An antibody against a bacterial ABM domain, change by change

The antibody Fv in this series covers a patch of helix, loop and strand on a bacterial ABM domain-containing protein. That surface mixes charged side chains, aromatic rings and exposed backbone. All structures and binding effects described here are computed predictions, and none has been measured.

Target sequence: MLVRIVKMSFEPTKIEEFLANFETVKEKIRNFEGCNFLELYRDQNTTNIFFTYSYWNSEDDLNNYRHSDLFNSVWAKTKPMFNAKPEAWSVDKIASLK

Starting antibody: VH: QVQLVQSGAEVKKPGASVKVSCKASGYTFTEFGIHWVRQAPGQGLEWMGWINPFGGRTNYAQKVQGRVTMTADTSTSTAYMDLRSLRSDDTAVYYCARRGSLDRGLVWGQGTTVTVSS VL: DIVMTQTPLSLSVTPGQPASISCKSSQSLEYDFVPIFLYWYLQKPGQPPQLLIYEASNRASGVPDRFSGSGSGTDFTLKISRVEAEDVGIYYCMQSRRLPYTFGQGTKVEIK

A model of the two together, with the target as the first chain:
Amino acid sequence: MLVRIVKMSFEPTKIEEFLANFETVKEKIRNFEGCNFLELYRDQNTTNIFFTYSYWNSEDDLNNYRHSDLFNSVWAKTKPMFNAKPEAWSVDKIASLK
Amino acid sequence: QVQLVQSGAEVKKPGASVKVSCKASGYTFTEFGIHWVRQAPGQGLEWMGWINPFGGRTNYAQKVQGRVTMTADTSTSTAYMDLRSLRSDDTAVYYCARRGSLDRGLVWGQGTTVTVSS
Amino acid sequence: DIVMTQTPLSLSVTPGQPASISCKSSQSLEYDFVPIFLYWYLQKPGQPPQLLIYEASNRASGVPDRFSGSGSGTDFTLKISRVEAEDVGIYYCMQSRRLPYTFGQGTKVEIK
Repeated sequence: MLVRIVKMSFEPTKIEEFLANFETVKEKIRNFEGCNFLELYRDQNTTNIFFTYSYWNSEDDLNNYRHSDLFNSVWAKTKPMFNAKPEAWSVDKIASLK
Repeated sequence: QVQLVQSGAEVKKPGASVKVSCKASGYTFTEFGIHWVRQAPGQGLEWMGWINPFGGRTNYAQKVQGRVTMTADTSTSTAYMDLRSLRSDDTAVYYCARRGSLDRGLVWGQGTTVTVSS
Repeated sequence: DIVMTQTPLSLSVTPGQPASISCKSSQSLEYDFVPIFLYWYLQKPGQPPQLLIYEASNRASGVPDRFSGSGSGTDFTLKISRVEAEDVGIYYCMQSRRLPYTFGQGTKVEIK
């Protein structure tokens, strides 16, 4: 199972719009074929920085999402709200402690 | 409402092919995989395969590998299961099913009875 | 493939008495914080399977509270606290952790 981490930095005046948009699409993303987990995080200190954390069954499933109409429409709305280039990582889970 | 409506019952001879359709409505078709599950008379549920309608990636059960083709037509929101070289033990009810929202179970079509007899 | 094994394969139950069905998977159906990949279905004659339990223990909408699911890892149980006539049918466990999705063999529940 693949872990996908995306860091986003927003114009401060766009944060409310971003959160409202995320609220409308979060279940669609979570329900996209191959997705098993989705969370949104906000940095406590630099409060215009956000992270998404998602689990995917395979890299093929993530790539299908990233090329989907859902992704393209979400990203088209979200990308103009950034004040810095987003960063993304596809990582393996090495350890997990409860 | 999410709905999967399947094509009608079929009677086929051994060696023929059958193509069952599954028309989806009430959601964005390319976002969810479609599973095909069959059930022979008096028997349990047997998974046959899966298709991702986005891009058409498939995975087939070993028992039917080489005899089955699953396709999806995104313009009509319809998935298809084509089973070739039919045998009498392919007689079954064939279901299509969609992955449920938030992984809360499958959403099932009504089933299509396929009878293979000489 | 993940093999799903149900026991018993048949139950004959006096109305109002409890019933219990076991499902064992050949691999764990848990992964981190992801909900458990175990489901229970009831199939009545001539109908598609209908969902009873998702995530091993959560009742689907409209399912009576006499149905309860439990278990973790590889060992799961469906319980019916008081069997009613409408509960007759074949019960299946299913896993969705990996393709192919796999089902238990089914447990036929009948009224004595």

Numbering runs sequentially along each chain, without an antibody numbering scheme. At the start, the heavy chain covers target R30 to C35 and a second stretch from D60 to S68, while the light chain lies over target N36, F37 and Y55. Each variant is built from, and compared with, the best design so far, called the parent.

What happens with heavy-chain F to H at position 32 and G to N at position 100?

Result: Predicted binding is reduced. In the parent, heavy-chain F32 in CDR-H1 rests against target N31, which heavy-chain G100 in CDR-H3 only grazes. The variant cannot be placed reliably, and either change could be responsible.

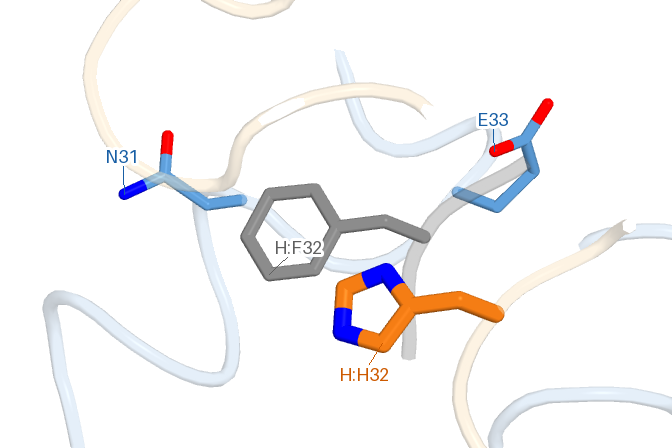
Heavy-chain F to H at position 32, with the old side chain in gray, the new one in orange, and target N31 and E33 in blue. The close-ups each come from a single predicted structure, whose polar contacts are dashed; the text goes by what most predictions agree on, which may be fewer bonds.

How does heavy-chain S to D at position 101 fare?

Result: Predicted binding is improved, and this variant becomes the parent. Serine at this CDR-H3 position hardly reaches target N31, whereas aspartate sits against it. The larger polar side chain probably fills the space beside the target's amide better.

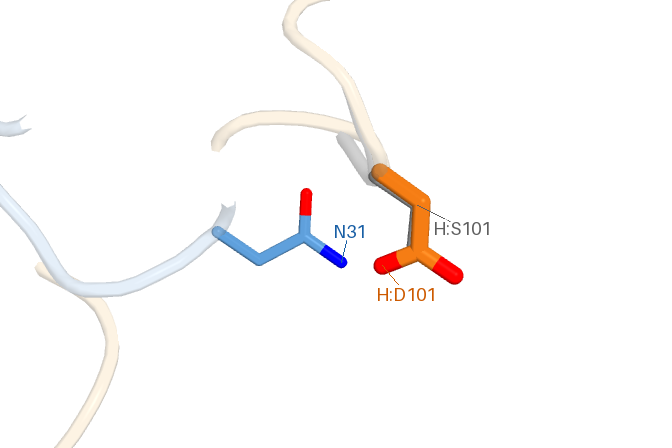
Heavy-chain S to D at position 101, beside target N31.

What about heavy-chain R to H at position 99?

Result: Predicted binding is much weaker. Although close to the like-charged target R30, this CDR-H3 arginine hydrogen bonds to the backbone of target N31 and F32 and forms a salt bridge with target E33. The variant has no dependable pose. Histidine, shorter and mostly neutral, likely cannot supply that network.

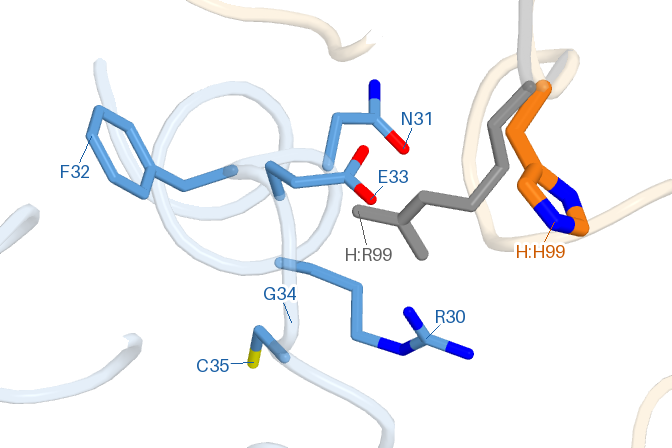
Heavy-chain R to H at position 99, overlaid on the parent's pose near target R30 to C35.

What follows from heavy-chain E to D at position 31 with R to Y at position 99?

Result: Predicted binding drops sharply. Heavy-chain E31 in CDR-H1 lies against target F32 and L70 and shares a backbone hydrogen bond with target E33. The new contacts are uncertain. Losing the arginine could suffice to explain the drop, so the cost of the shorter acid is unknown.

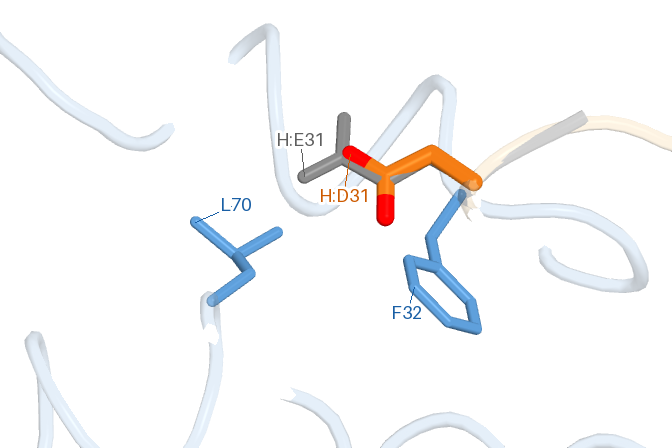
Heavy-chain E to D at position 31, overlaid on the parent's pose near target F32 and L70.

What if heavy-chain E to D at position 31 comes with D to G at position 103?

Result: Predicted binding is greatly reduced, with no clear placement on the target. Glycine removes the carboxylate that pairs with target R30 and may loosen CDR-H3, but the two changes cannot be separated.

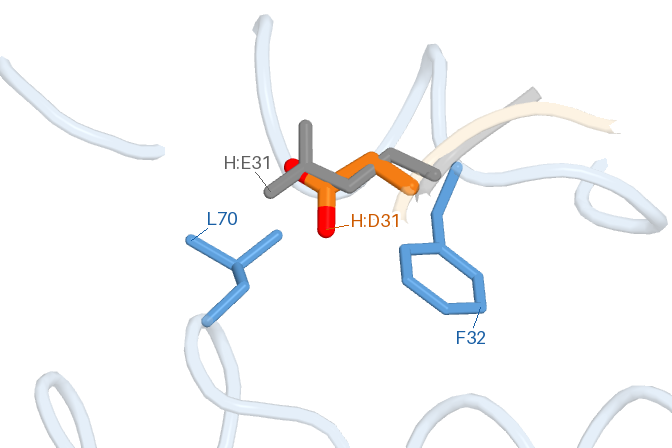
Heavy-chain E to D at position 31, with target F32 and L70.

What does heavy-chain D to N at position 101 do?

Result: Predicted binding is essentially unchanged, and the parent keeps aspartate. Both side chains sit against target N31, suggesting that their shared size and shape matter more here than charge.

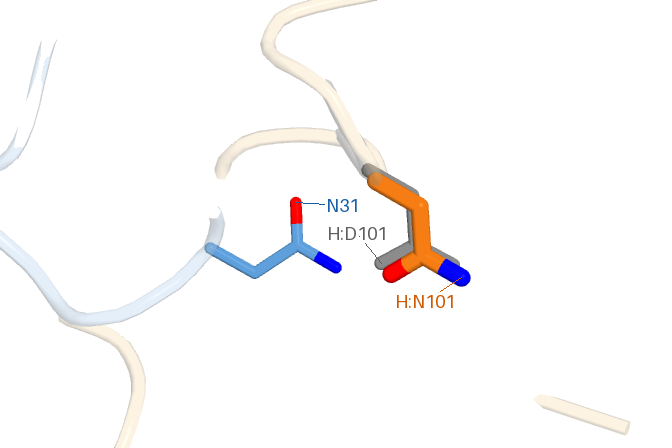
Heavy-chain D to N at position 101, beside target N31.

How do heavy-chain G to E at position 33 and F to L at position 54 fare together?

Result: Predicted binding is far weaker. The parent's glycine hydrogen bonds through its backbone to target E33, and its CDR-H2 phenylalanine covers target N64, H67 and S68. No reliable pose emerges for the variant. The added glutamate may crowd and repel target E33, while leucine may cover less surface than the ring.

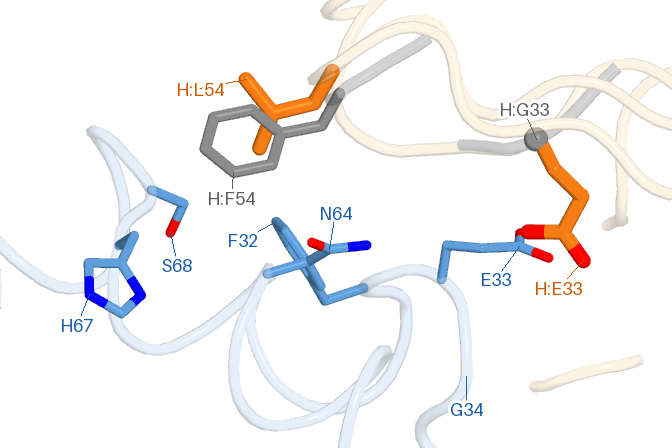
Heavy-chain G to E at position 33 and F to L at position 54, overlaid on the parent's pose near target E33, N64, H67 and S68.

What is the effect of heavy-chain L to I at position 102?

Result: Predicted binding falls steeply. The leucine leans on target R30, and its backbone hydrogen bonds to target N31. Isoleucine's contacts cannot be assigned with confidence, but branching closer to the backbone may disturb this part of CDR-H3.

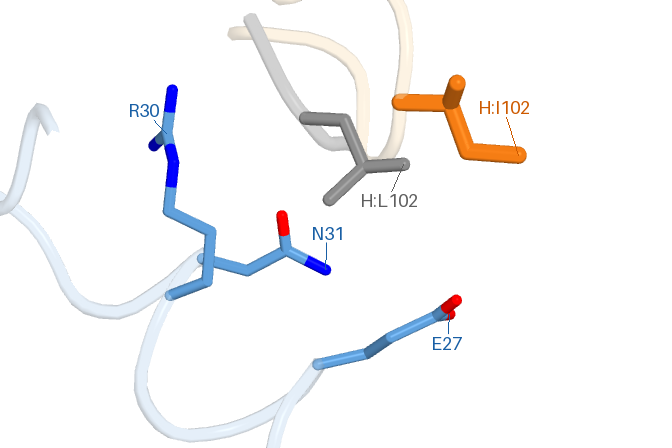
Heavy-chain L to I at position 102, overlaid on the parent's pose near target E27, R30 and N31.

What about heavy-chain T to I at position 30 with R to N at position 99?

Result: Predicted binding is much reduced, and the pose is uncertain. The threonine only brushes target F32. The likelier cause is therefore the asparagine, which lacks arginine's reach and its charge for pairing with target E33.

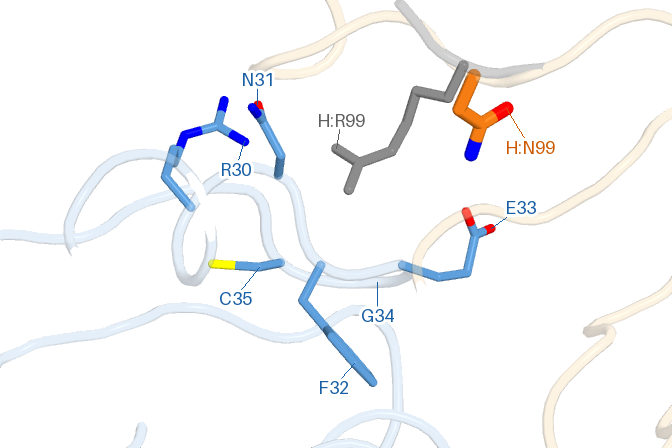
Heavy-chain R to N at position 99, overlaid on the parent's pose near target R30 to C35.

What happens with light-chain F to Y at position 33?

Result: Predicted binding stays about level, so the parent is retained. This CDR-L1 phenylalanine touches target F37 and Y55, while tyrosine makes no consistent contact. The contacts do not explain why that loss is tolerated.

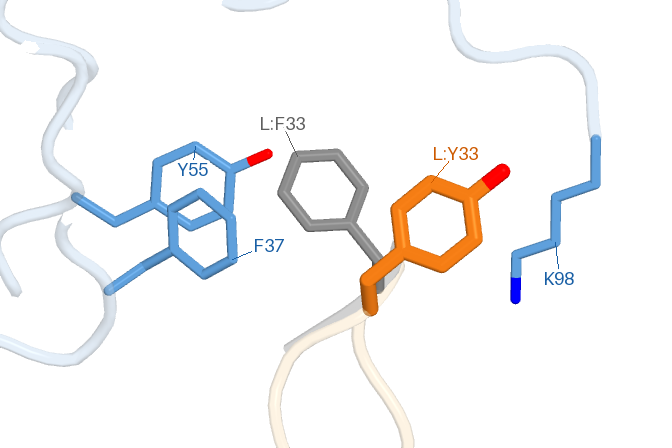
Light-chain F to Y at position 33, with target F37, Y55 and K98.

How does heavy-chain D to N at position 103 fare with light-chain F to I at position 33?

Result: Predicted binding is stronger, and both changes pass into the parent. The asparagine gives up the salt bridge to target R30 and only skims target R30 and N36. The isoleucine keeps contact with target F37 but not Y55, and heavy-chain R99 loses its salt bridge to target E33. These losses leave the gain unexplained.

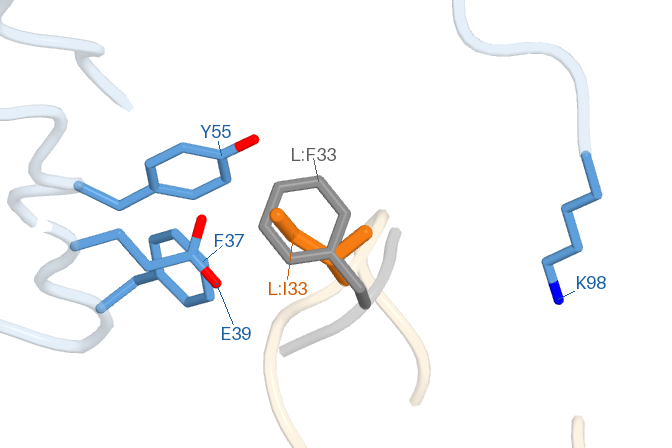
Light-chain F to I at position 33, with target F37, E39, Y55 and K98.

What does light-chain I to F at position 33 do on its own?

Result: Predicted binding is far weaker. Isoleucine rests on target F37, whereas the phenylalanine variant finds no trustworthy pose. This isolates a preference for isoleucine, at least alongside heavy-chain N103, perhaps because the smaller hydrophobic side chain fits more easily in that setting.

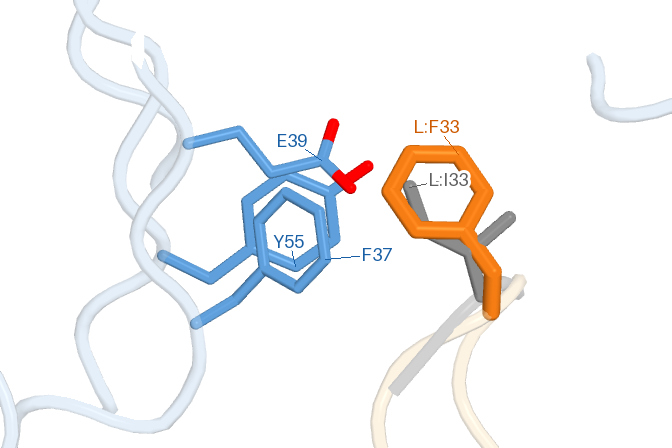
Light-chain I to F at position 33, with target F37, E39 and Y55.

What follows from heavy-chain T to K at position 30 with N to D at position 103?

Result: Predicted binding improves, making this the parent. The aspartate restores the salt bridge to target R30, and heavy-chain R99 again pairs with target E33. Some contacts go: heavy-chain R99 with the target C35 backbone, light-chain V34 with target F37, and light-chain F37 with target M1. Neither threonine nor lysine steadily touches the target, so the salt bridges are a plausible cause, though neither change is tested alone.

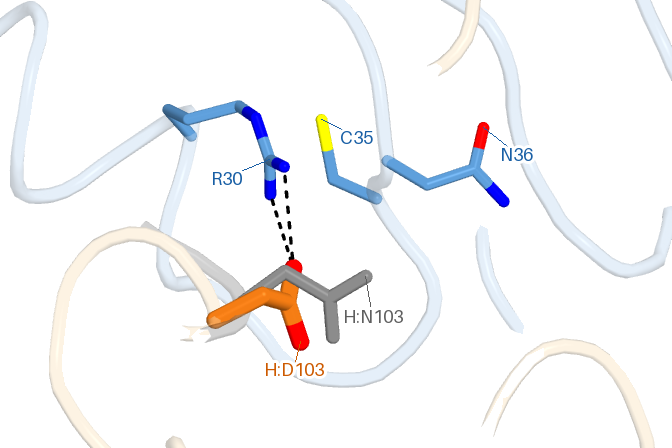
Heavy-chain N to D at position 103, with target R30, C35 and N36.

What about heavy-chain E to N at position 31 with R to L at position 99?

Result: Predicted binding is greatly reduced, with no settled pose. In the parent, the glutamate contacts target F32 and E33, and the arginine engages target N31 and E33. Leucine's side chain offers neither hydrogen bonds nor charge, which probably contributes.

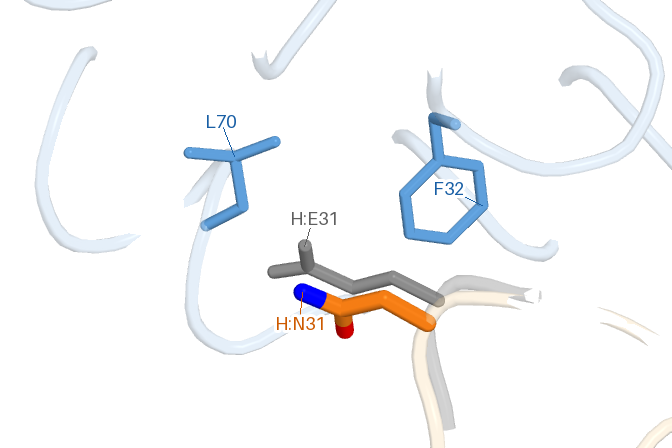
Heavy-chain E to N at position 31, overlaid on the parent's pose near target F32 and L70.

How do heavy-chain N to Q at position 52 and R to K at position 99 fare?

Result: Predicted binding is much weaker. The CDR-H2 asparagine lightly touches target E33, D61 and N64, and glutamine grazes just E33 and N64. Lysine scarcely reaches target E33, losing arginine's salt bridge and its hydrogen bond to the target N31 backbone. Heavy-chain K30 gains a salt bridge to target D69, while heavy-chain R57 loses one to target D60. Positive charge alone seems insufficient at position 99, although glutamine may share the blame.

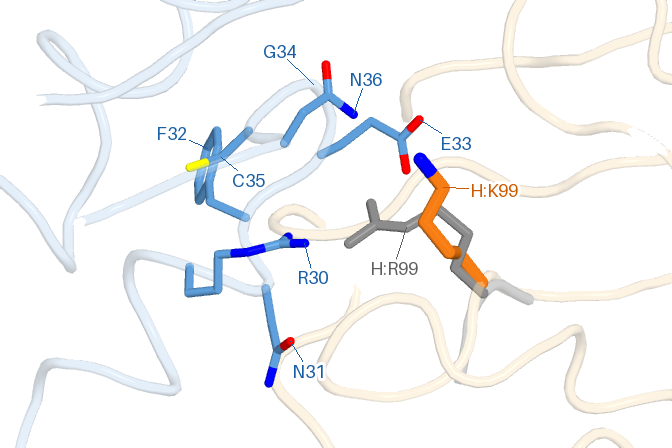
Heavy-chain R to K at position 99, with target R30 to N36.

What if heavy-chain N to L at position 52 accompanies R to K at position 99?

Result: Predicted binding again falls sharply, and the variant cannot be placed with confidence. Lysine lacks arginine's broad hydrogen-bonding tip, and leucine replaces a polar group near target E33, D61 and N64. Either could hurt.

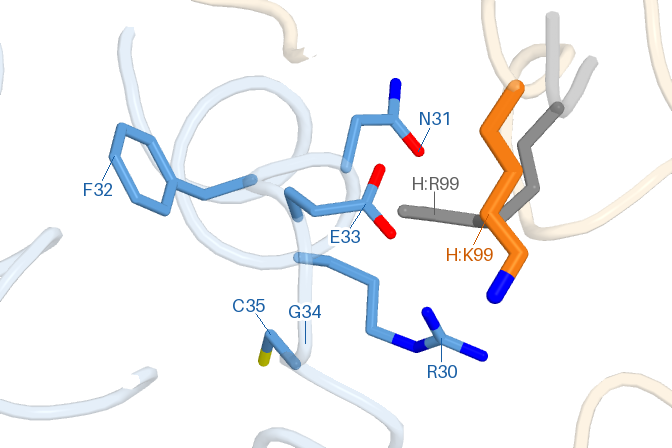
Heavy-chain R to K at position 99, with target R30 to C35.

The best design overall carries heavy-chain T to K at position 30, heavy-chain S to D at position 101, and light-chain F to I at position 33. Its predicted binding is far stronger than the starting antibody's, and its interface is modelled with confidence.

Final antibody: VH: QVQLVQSGAEVKKPGASVKVSCKASGYTFKEFGIHWVRQAPGQGLEWMGWINPFGGRTNYAQKVQGRVTMTADTSTSTAYMDLRSLRSDDTAVYYCARRGDLDRGLVWGQGTTVTVSS VL: DIVMTQTPLSLSVTPGQPASISCKSSQSLEYDIVPIFLYWYLQKPGQPPQLLIYEASNRASGVPDRFSGSGSGTDFTLKISRVEAEDVGIYYCMQSRRLPYTFGQGTKVEIK

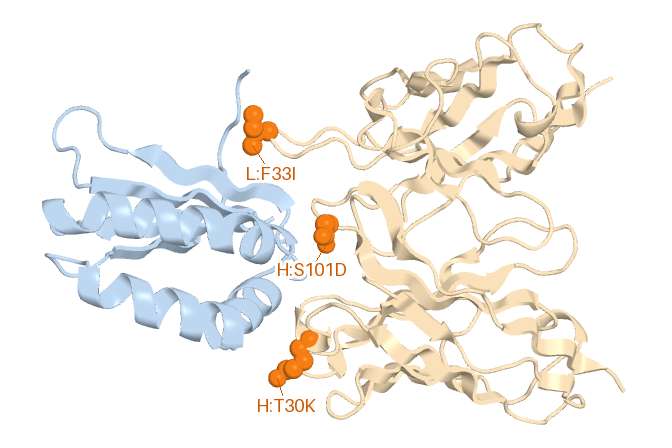
The whole final complex, with the target in pale blue, the antibody in pale orange, and side chains that differ from the start as orange spheres.

Against this target, the predictions favor a CDR-H3 fitted closely to target R30 through E33. On the heavy chain, that means arginine at 99 for target E33 and the nearby backbone, aspartate or asparagine at 101 against target N31, and leucine at 102. Aspartate at 103 pairs with target R30, though asparagine also appears in an improved variant. On the light chain, isoleucine is favored at 33, against target F37 and Y55.

The modelled interface also uses heavy-chain E31, F32, G33 and F54, changed only alongside other positions, and untested contacts such as heavy-chain W50 and R57 and light-chain Y31 and D32. The predictions argue most clearly against replacing heavy-chain R99 or putting isoleucine at heavy-chain 102. More tentatively, they discourage glycine at heavy-chain 103, an acid at heavy-chain 33, and giving up the phenylalanines at heavy-chain 32 and 54.